Scientist: The target is a bacterial BrnT family toxin: MCVGQVVFEWNNEKNAKNKKKHGVDFEEAITIFFNMPLRVVFDPDHSEKEDRYIAIGISIKSRTLVVVHCESEDGKLVRIISARKATKNEAKILLGE

The starting nanobody, numbered sequentially along its chain, is: QVQLQESGGGLVAAGGSLRLSCAASGNNFRRYLMGWYRQAPGKERELVASIAGPVTIYYADSVKGRFTISRDNAKNTVYLAMASLKPEDTAVYYCAAADLSTRVIRISSEKAYDYWGQGTQVTVSS

Predicted complex (target, then binder):
């Protein structure tokens, strides 16, 4: 899926498992990137091979999601790794300062 | 741990374009949220745009559709391409960085930035 010059990708089997486990498909997950507020953190523990980030935002279904993703070195490819609903505390972090 | 140096400012006529650059030195450029602020005389600094990655970008409403932030991780550089410039865009523009490895940061936050450049002047004549 392309947004400007960026392509979103994922493993289809992982998407299906994520939907079954968490009730969130990756098609919904990527919608958090087009809304505000949006929070990010760099995950140094998993970034040895790829730059891994965790984003928290509001999806098109009005749910607060936590989305683990990584990007290619040139920044033109974003791969979705997992997505889930935010906990109550995580949702508060998104809305707070 | 990161040192920032802006360049590319100058005098430009209204409707014109400029591209600002911010060179970063230090380790692990990719882990920083990079931002551009501006400060007009007698006004508070305001966040104009920020970027963590290609889909984690924020623009202030006053510049949406006219300014484009981008980054080149191979060159440790962040850019602000400014088009359709207005006299109201006249300000000192500052590059800033916030460490994404230590805390979760709202990309629109004006309070998150720990590292600052010295600034570059942009003057838009009417």
């Amino acid at each position: 899926m392309c947004v400007g010059q960026v392509v979103f990708e994922w493993n289809n089997e992982k998407n299906a498992k994520n939907k079954k486990k968490h009730g969130v498909d990756f098609e919904e997950a990527i919608t958090i990137f087009f809304n505000m507020p949006l929070r990010v953190v760099f995950d140094p523990d998993h970034s040895e091979k790829e730059d891994r980030y965790i984003a928290i935002g509001i999806s098109i279904k009005s749910r607060t999601l936590v989305v683990v993703h990584c990007e290619s070195e040139d920044g033109k490819l974003v791969r979705i790794i997992s997505a889930r609903k935010a906990t109550k505390n995580e949702a508060k972090i998104l809305l707070g300062e | 741990q990161v040192q920032l140096q802006e360049s590319g400012g100058g005098l430009v006529a209204a409707g014109g374009s400029l591209r600002l650059s911010c060179a970063a030195s230090g380790n692990n450029f990719r882990r920083y949220l990079m931002g551009w602020y501006r400060q007009a005389p007698g006004k508070e600094r305001e966040l104009v745009a920020s970027i963590a990655g290609p889909v984690t970008i924020y623009y202030a409403d006053s510049v949406k559709g006219r300014f484009t932030i981008s980054r080149d991780n191979a060159k440790n550089t962040v850019y602000l391409a400014m088009a359709s410039l207005k006299p109201e865009d006249t300000a000192v523009y500052y590059c800033a960085a916030a460490d994404l490895s230590t805390r979760v940061i709202r990309i629109s936050s004006e309070k998150a930035y720990d590292y600052w450049g010295q600034g570059t002047q942009v003057t838009v004549s009417s």

All effects on binding are estimated from modeled structures, and none has been tested experimentally.

The first mutant changes the binder's Arg31 to Lys in CDR1, where arginine packs against the target's Phe42. Is it predicted to bind more or less avidly?

Colleague: Apparently neither; modeled binding looks unchanged. Lysine also rests against Phe42, probably because it offers a similar aliphatic stalk. We keep arginine.

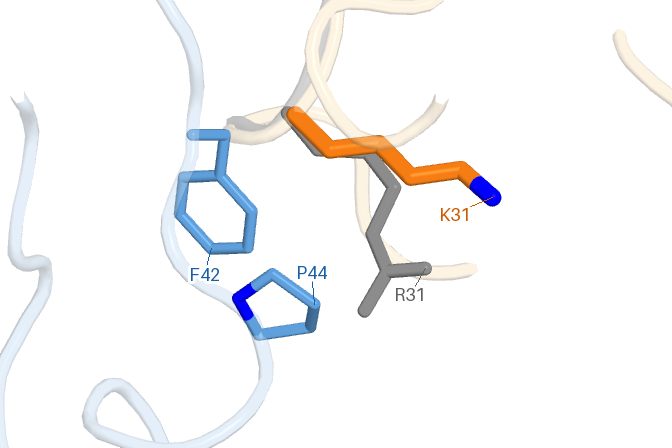
Arg31 to Lys near the target's Phe42 and Pro44, with the old side chain gray, the new one orange and target residues blue. The close-ups each come from a single predicted structure, whose polar contacts are dashed; the text goes by what most predictions agree on, which may be fewer bonds.

Scientist: CDR2's Ile57 grazes the target's Met36, and CDR3's Ile105 shares a backbone hydrogen bond with its Val40. Does combining Ile57 to Phe with Ile105 to Leu weaken predicted binding?

Colleague: Yes, greatly. No reliable binding arrangement emerges, and either edit could be responsible. Both are dropped.

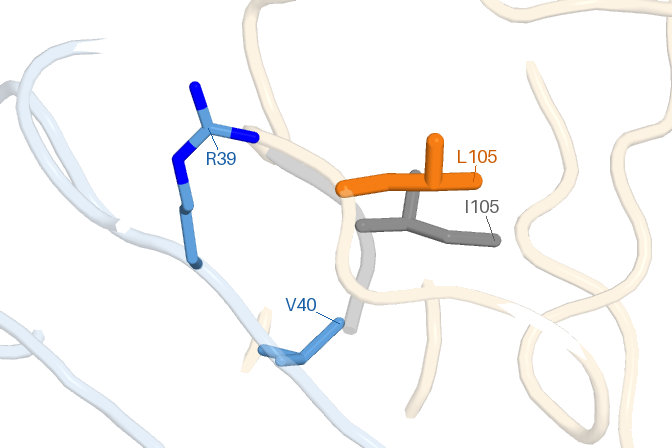
Ile105 to Leu beside the target's Arg39 and Val40.

Scientist: Now pair Ile105 to Leu with Ile107 to Val. In CDR3, Ile107 lies against the target's Met36, Leu38 and Val40, bonding backbone to backbone with Leu38. Does that reduce expected affinity?

Colleague: Yes, expected affinity falls sharply, and the binder's placement becomes uncertain. Both residues pair with a target strand, so altering them together may disturb that pairing.

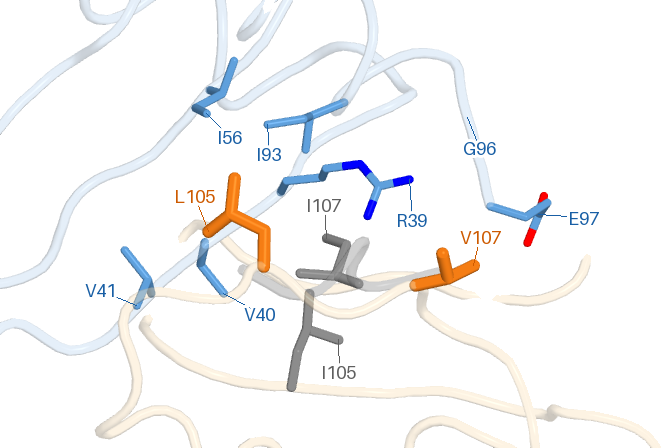
Ile107 to Val and Ile105 to Leu, overlaid on the earlier pose near the target's Arg39, Val40 and Val41.

Scientist: CDR2's Ala52 just reaches the target's Val40, and CDR3's Ser101 sits against its Phe42. After Ala52 to Trp and Ser101 to Tyr, is modeled binding more or less avid?

Colleague: Far less avid, it seems, with no trustworthy complex. Two large rings replacing small side chains could crowd the interface.

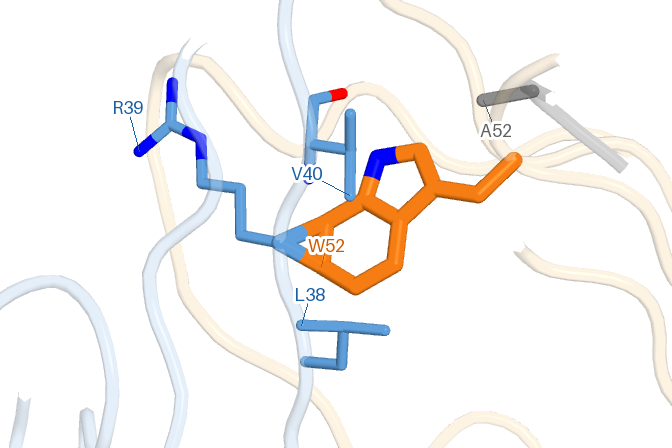
Ala52 to Trp near the target's Leu38, Arg39 and Val40.

Scientist: CDR2's Val55 nestles among the target's Val6, Phe8, Phe33 and Val78. Does Val55 to Ile, together with Ile107 to Asp at the Leu38 contact, weaken predicted binding?

Colleague: Yes, severely, leaving the docking unresolved. I suspect aspartate, since a charge against hydrophobic residues is costly, but the edits aren't separated.

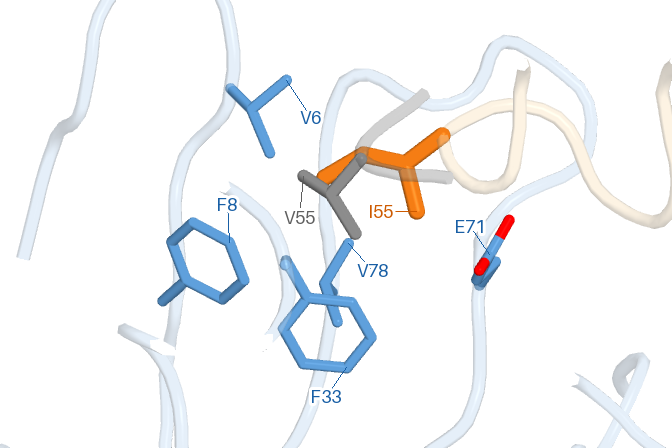
Val55 to Ile among the target's Val6, Phe8, Phe33, Glu71 and Val78.

Scientist: CDR3's Arg103 only brushes the target's Val40 and Val41. Does Arg103 to Tyr reduce computed affinity?

Colleague: Yes, it seems to drop steeply, and the binder finds no dependable position. Such light contacts don't explain so large a loss.

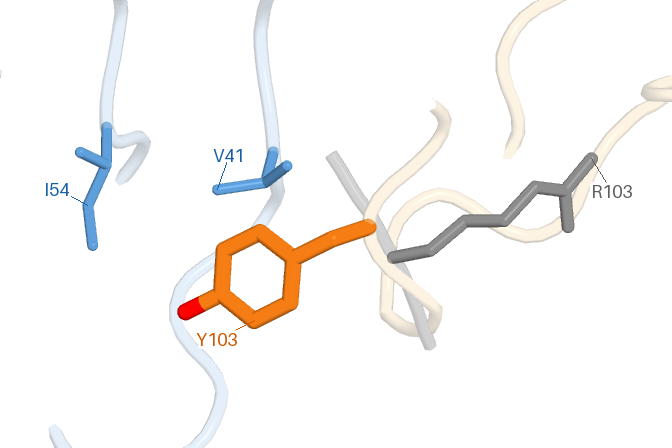
Arg103 to Tyr near the target's Val41 and Ile54.

Scientist: Take Ile105 to Leu alone, at the backbone bond to the target's Val40. Is predicted binding more or less avid?

Colleague: Less avid, though the loss is smaller than in the double mutants containing it, and the pose is again doubtful. Leucine has the same backbone groups, so side-chain shape probably matters. Isoleucine branches next to the backbone, which favors an extended strand.

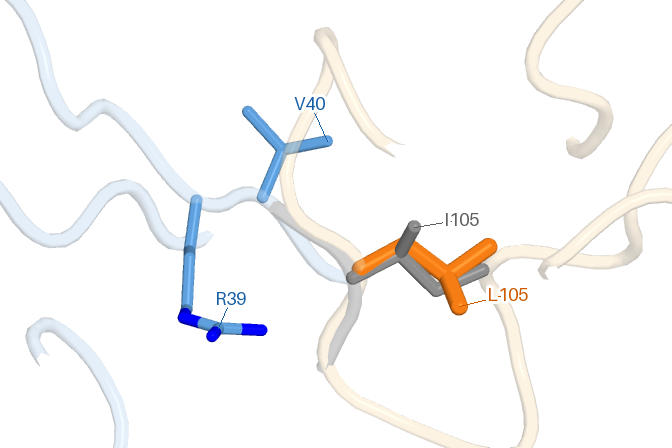
Ile105 to Leu alongside the target's Arg39 and Val40.

Scientist: Arg31 leans on the target's Phe42, while CDR2's Gly53 skims its Glu71. Does Arg31 to Tyr with Gly53 to Leu weaken modeled binding?

Colleague: Yes, heavily, and no convincing complex forms. Glycine may permit a tight turn or close approach that leucine cannot, although tyrosine could also contribute.

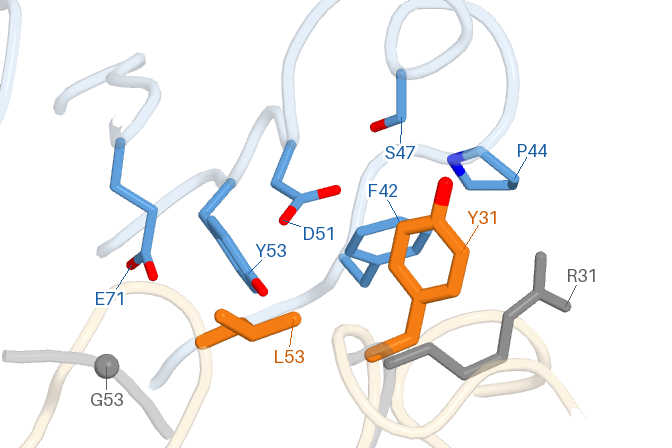
Arg31 to Tyr and Gly53 to Leu, overlaid on the earlier pose near the target's Phe42, Asp51, Tyr53 and Glu71.

Scientist: CDR3's Leu100 covers the target's Val40, Val41 and Phe42, with a backbone bond to Phe42. Does Leu100 to Ile, plus Ile105 to Phe at the Val40 bond, reduce expected affinity?

Colleague: Yes, expected affinity decreases greatly, with no settled placement. Reshaping two residues that grip the same strand may spoil their alignment.

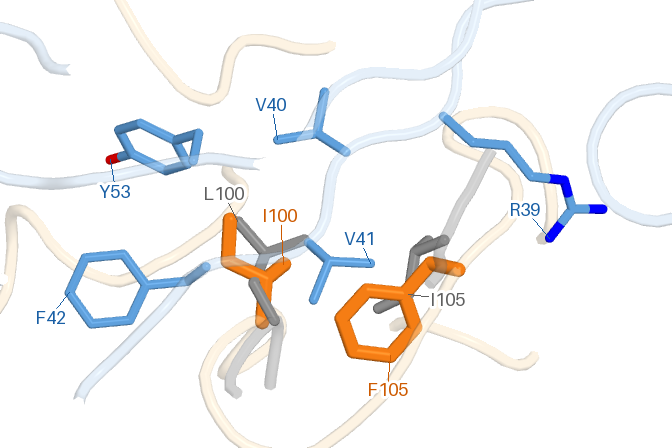
Leu100 to Ile and Ile105 to Phe along the target's Arg39, Val40, Val41 and Phe42.

Scientist: Back to Arg103, at the fringe of the target's Val40 and Val41. After Arg103 to Val, is computed binding more or less avid?

Colleague: Much less avid, it seems, and the geometry is unreliable. With both a large and a small replacement faring badly, arginine may support the loop's shape. The starting sequence remains the best design so far.

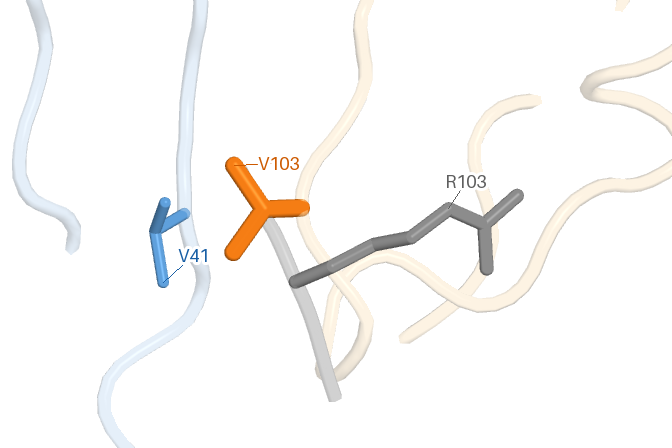
Arg103 to Val near the target's Val41.

Scientist: CDR2's Pro54 packs against the target's Val6, Glu71 and Gly75. Does Pro54 to Tyr weaken predicted binding?

Colleague: No, it strengthens it, and this becomes the best design so far. Tyr54 lies against the target's Glu71, Asp74 and Gly75, and both it and Val55 gain backbone hydrogen bonds to Glu71. Removing proline frees a backbone NH, and the ring can cover more of the target's loop. Those gains probably outweigh the lost packing of the binder's Thr56 on Phe33 and Ile107 on Val40.

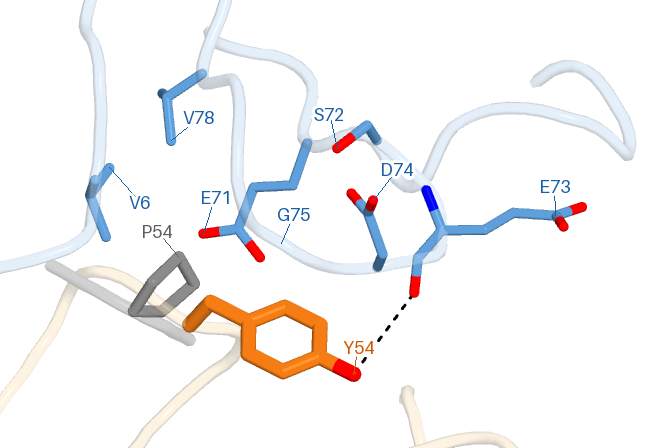
Pro54 to Tyr by the target's Glu71, Asp74 and Gly75.

Scientist: With Tyr54 in place, Ile57 grazes the target's Met36 and Ser101 only skims its Phe42. Does Ile57 to Arg with Ser101 to Tyr reduce modeled affinity?

Colleague: Yes, it seems to decrease sharply. Arg57 still only grazes Met36, Tyr101 reaches the target's Pro44, and the binder's Thr56 loses its packing on Val40. The added bulk may shift the binder, but neither edit is isolated. We keep neither.

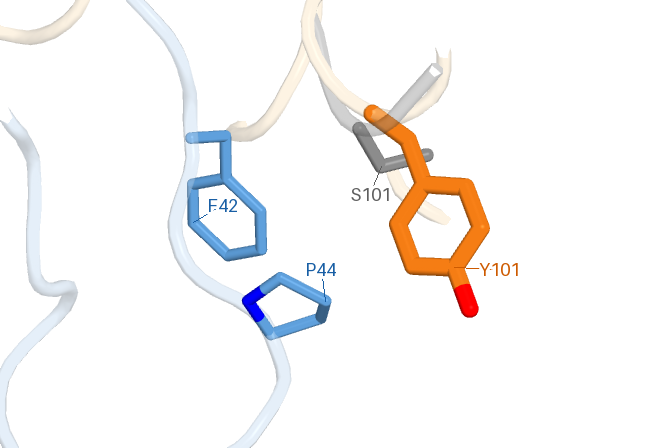
Ser101 to Tyr near the target's Phe42 and Pro44.

Scientist: CDR3's Arg106 now packs on the target's Pro37 and Arg39, hydrogen-bonds to its Gly96 backbone and forms a salt bridge with Glu97. After Arg106 to Phe, is predicted binding more or less avid?

Colleague: Far less avid. Phenylalanine keeps the packing but loses both polar contacts. That may contribute, though a rigid aromatic ring could also simply suit this spot poorly.

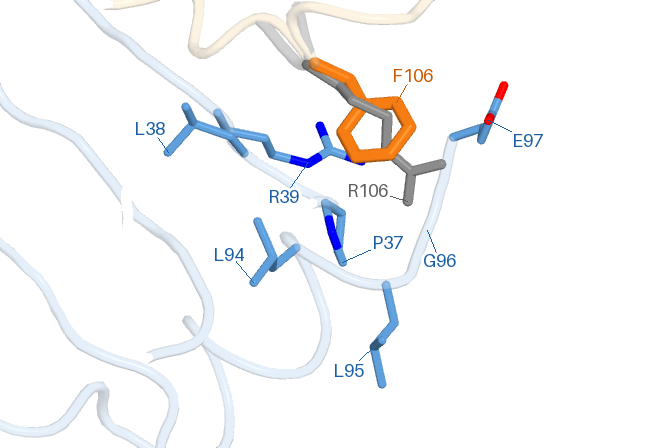
Arg106 to Phe near the target's Pro37, Arg39, Gly96 and Glu97.

Scientist: Does Arg106 to Trp, at that same site, with Ile105 to Val at the bond to the target's Val40, weaken computed binding?

Colleague: Yes, drastically, and no credible pose remains. Another aromatic at 106 may be the trouble, but shortening Ile105 could matter too.

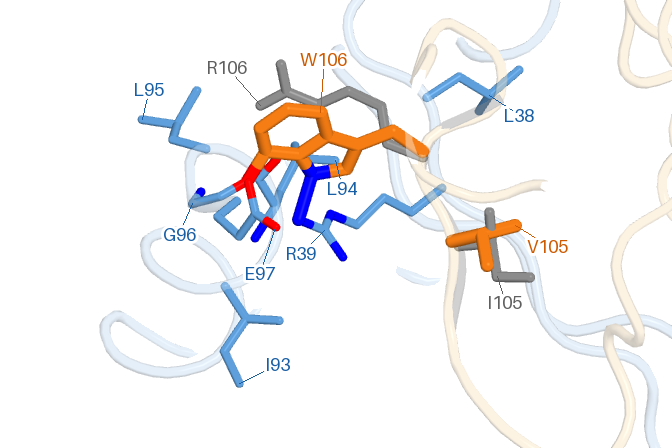
Arg106 to Trp and Ile105 to Val near the target's Leu38, Arg39, Gly96 and Glu97.

Scientist: Val55 currently touches the target's Phe8, Phe33 and Val78, while Arg106 retains its bonds to Gly96 and Glu97. Does Val55 to Ile with Arg106 to Leu reduce expected affinity?

Colleague: No, expected affinity increases, and both edits join the best design so far. Ile55 adds the target's Val6 and keeps the bond to Glu71, plausibly filling the hydrophobic pocket better. Leu106 packs on Pro37 and Arg39 without the polar contacts, so that salt bridge is dispensable here. Neither edit can take sole credit.

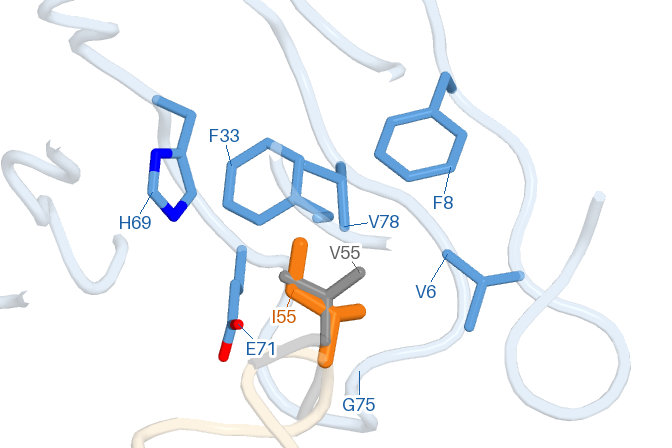
Val55 to Ile amid the target's Val6, Phe8, Phe33, Glu71 and Val78.

Scientist: CDR2's Thr56 rests against the target's Leu38 and Val40. After Thr56 to Ala, is modeled binding more or less avid?

Colleague: More avid, it seems, so alanine is carried forward. It hardly reaches either residue, but the binder's Ala52 and Ile107 now pack on Val40. Trimming threonine probably lets its neighbors settle closer and removes a hydroxyl from a hydrophobic patch.

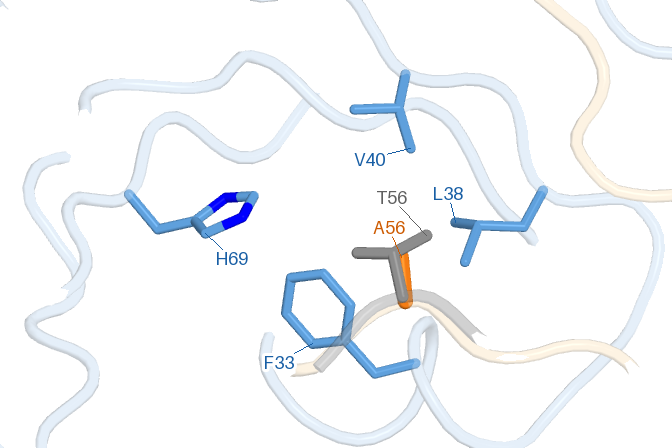
Thr56 to Ala near the target's Phe33, Leu38, Val40 and His69.

Scientist: Ile105 still shares its backbone bond with the target's Val40. Does Ile105 to Gly weaken predicted binding?

Colleague: Yes, it does. The bond survives, but the binder's Ile107 loses its packing on Val40. Glycine may leave this segment too flexible to hold its neighbors in place, so isoleucine stays.

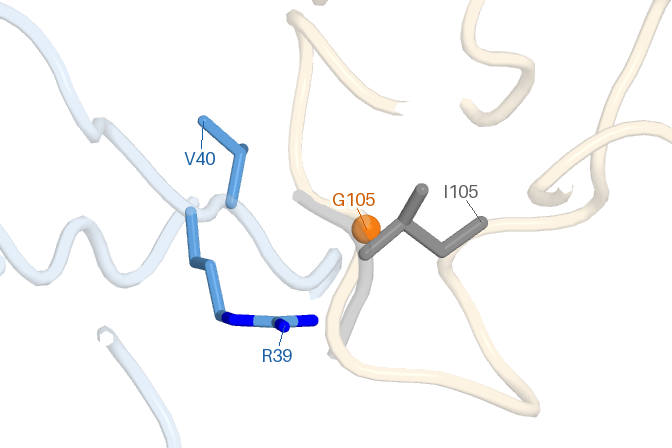
Ile105 to Gly beside the target's Arg39 and Val40.

Scientist: CDR3's Lys111 makes only glancing contact with the target's Glu97. Does Lys111 to Arg reduce computed affinity?

Colleague: No, computed affinity seems steady. Arginine makes no lasting target contact, suggesting a peripheral position. Lysine stays.

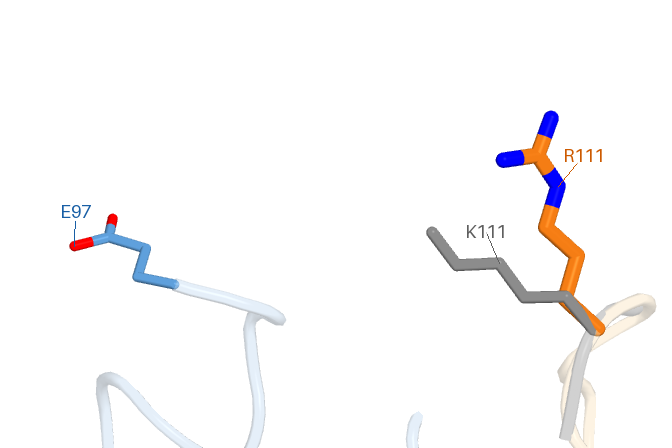
Lys111 to Arg near the target's Glu97.

Scientist: In CDR3, Thr102 has no stable target contact, while Val104 packs on the target's Arg39 and Val41, with a backbone hydrogen bond to Arg39. After Thr102 to Pro and Val104 to Ser, is predicted binding more or less avid?

Colleague: More avid, and both are kept. Ser104 preserves valine's contacts and Pro102 brushes Val41. The binder's Leu100 gains packing on Val41, while Leu106 loses it on Arg39. Proline may stiffen the loop and serine may ease its fit, but their contributions aren't separated.

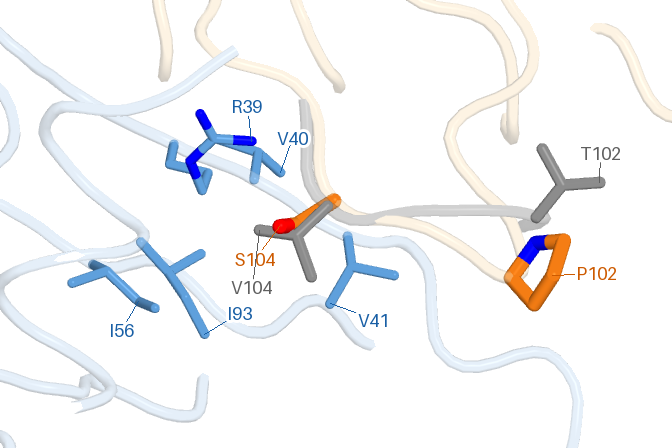
Thr102 to Pro and Val104 to Ser near the target's Arg39, Val40 and Val41.

Scientist: Which design is best overall?

Colleague: That one, with Tyr54, Ile55, Ala56, Pro102, Ser104 and Leu106. It is predicted to bind far better than the start, with a confidently modeled interface.

Its sequence is: QVQLQESGGGLVAAGGSLRLSCAASGNNFRRYLMGWYRQAPGKERELVASIAGYIAIYYADSVKGRFTISRDNAKNTVYLAMASLKPEDTAVYYCAAADLSPRSILISSEKAYDYWGQGTQVTVSS

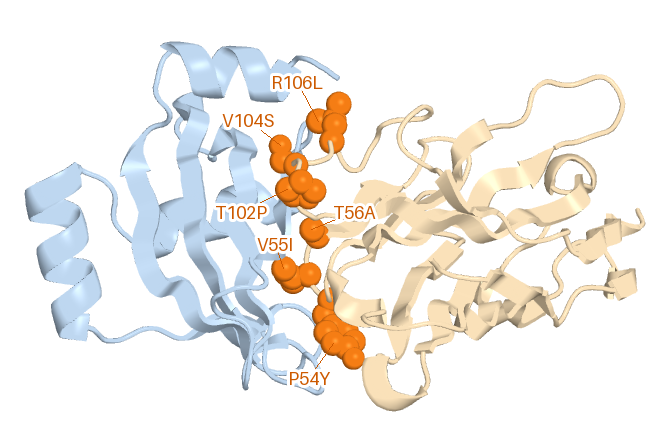
The final complex, with the target pale blue, the binder pale orange and side chains that differ from the start as orange spheres.

Scientist: What does this target want from a binder?

Colleague: The predictions favor a CDR3 that pairs with the target's strand from Leu38 to Phe42, through backbone bonds from the binder's Leu100, Ser104, Ile105 and Ile107. They favor aliphatic side chains at 100, 105, 106 and 107, with Arg103 retained and Pro102 alongside Ser104.

In CDR2, they favor tyrosine at 54 against the target's Glu71 loop, isoleucine at 55 against its Val6, Phe8 and Phe33, and small residues at 52 and 56 near its Val40. Around that core, the binder's Arg30 forms a salt bridge with Asp51, Arg31 packs on Phe42, Tyr58 packs on Met36, and Ser109 hydrogen-bonds to Glu97.

They argue against replacing the binder's Arg103 or Ile105, or placing an aromatic at 106. Bulk at 52, 53 or 101 and a charge at 107 also look unfavorable, though those appear only in paired edits.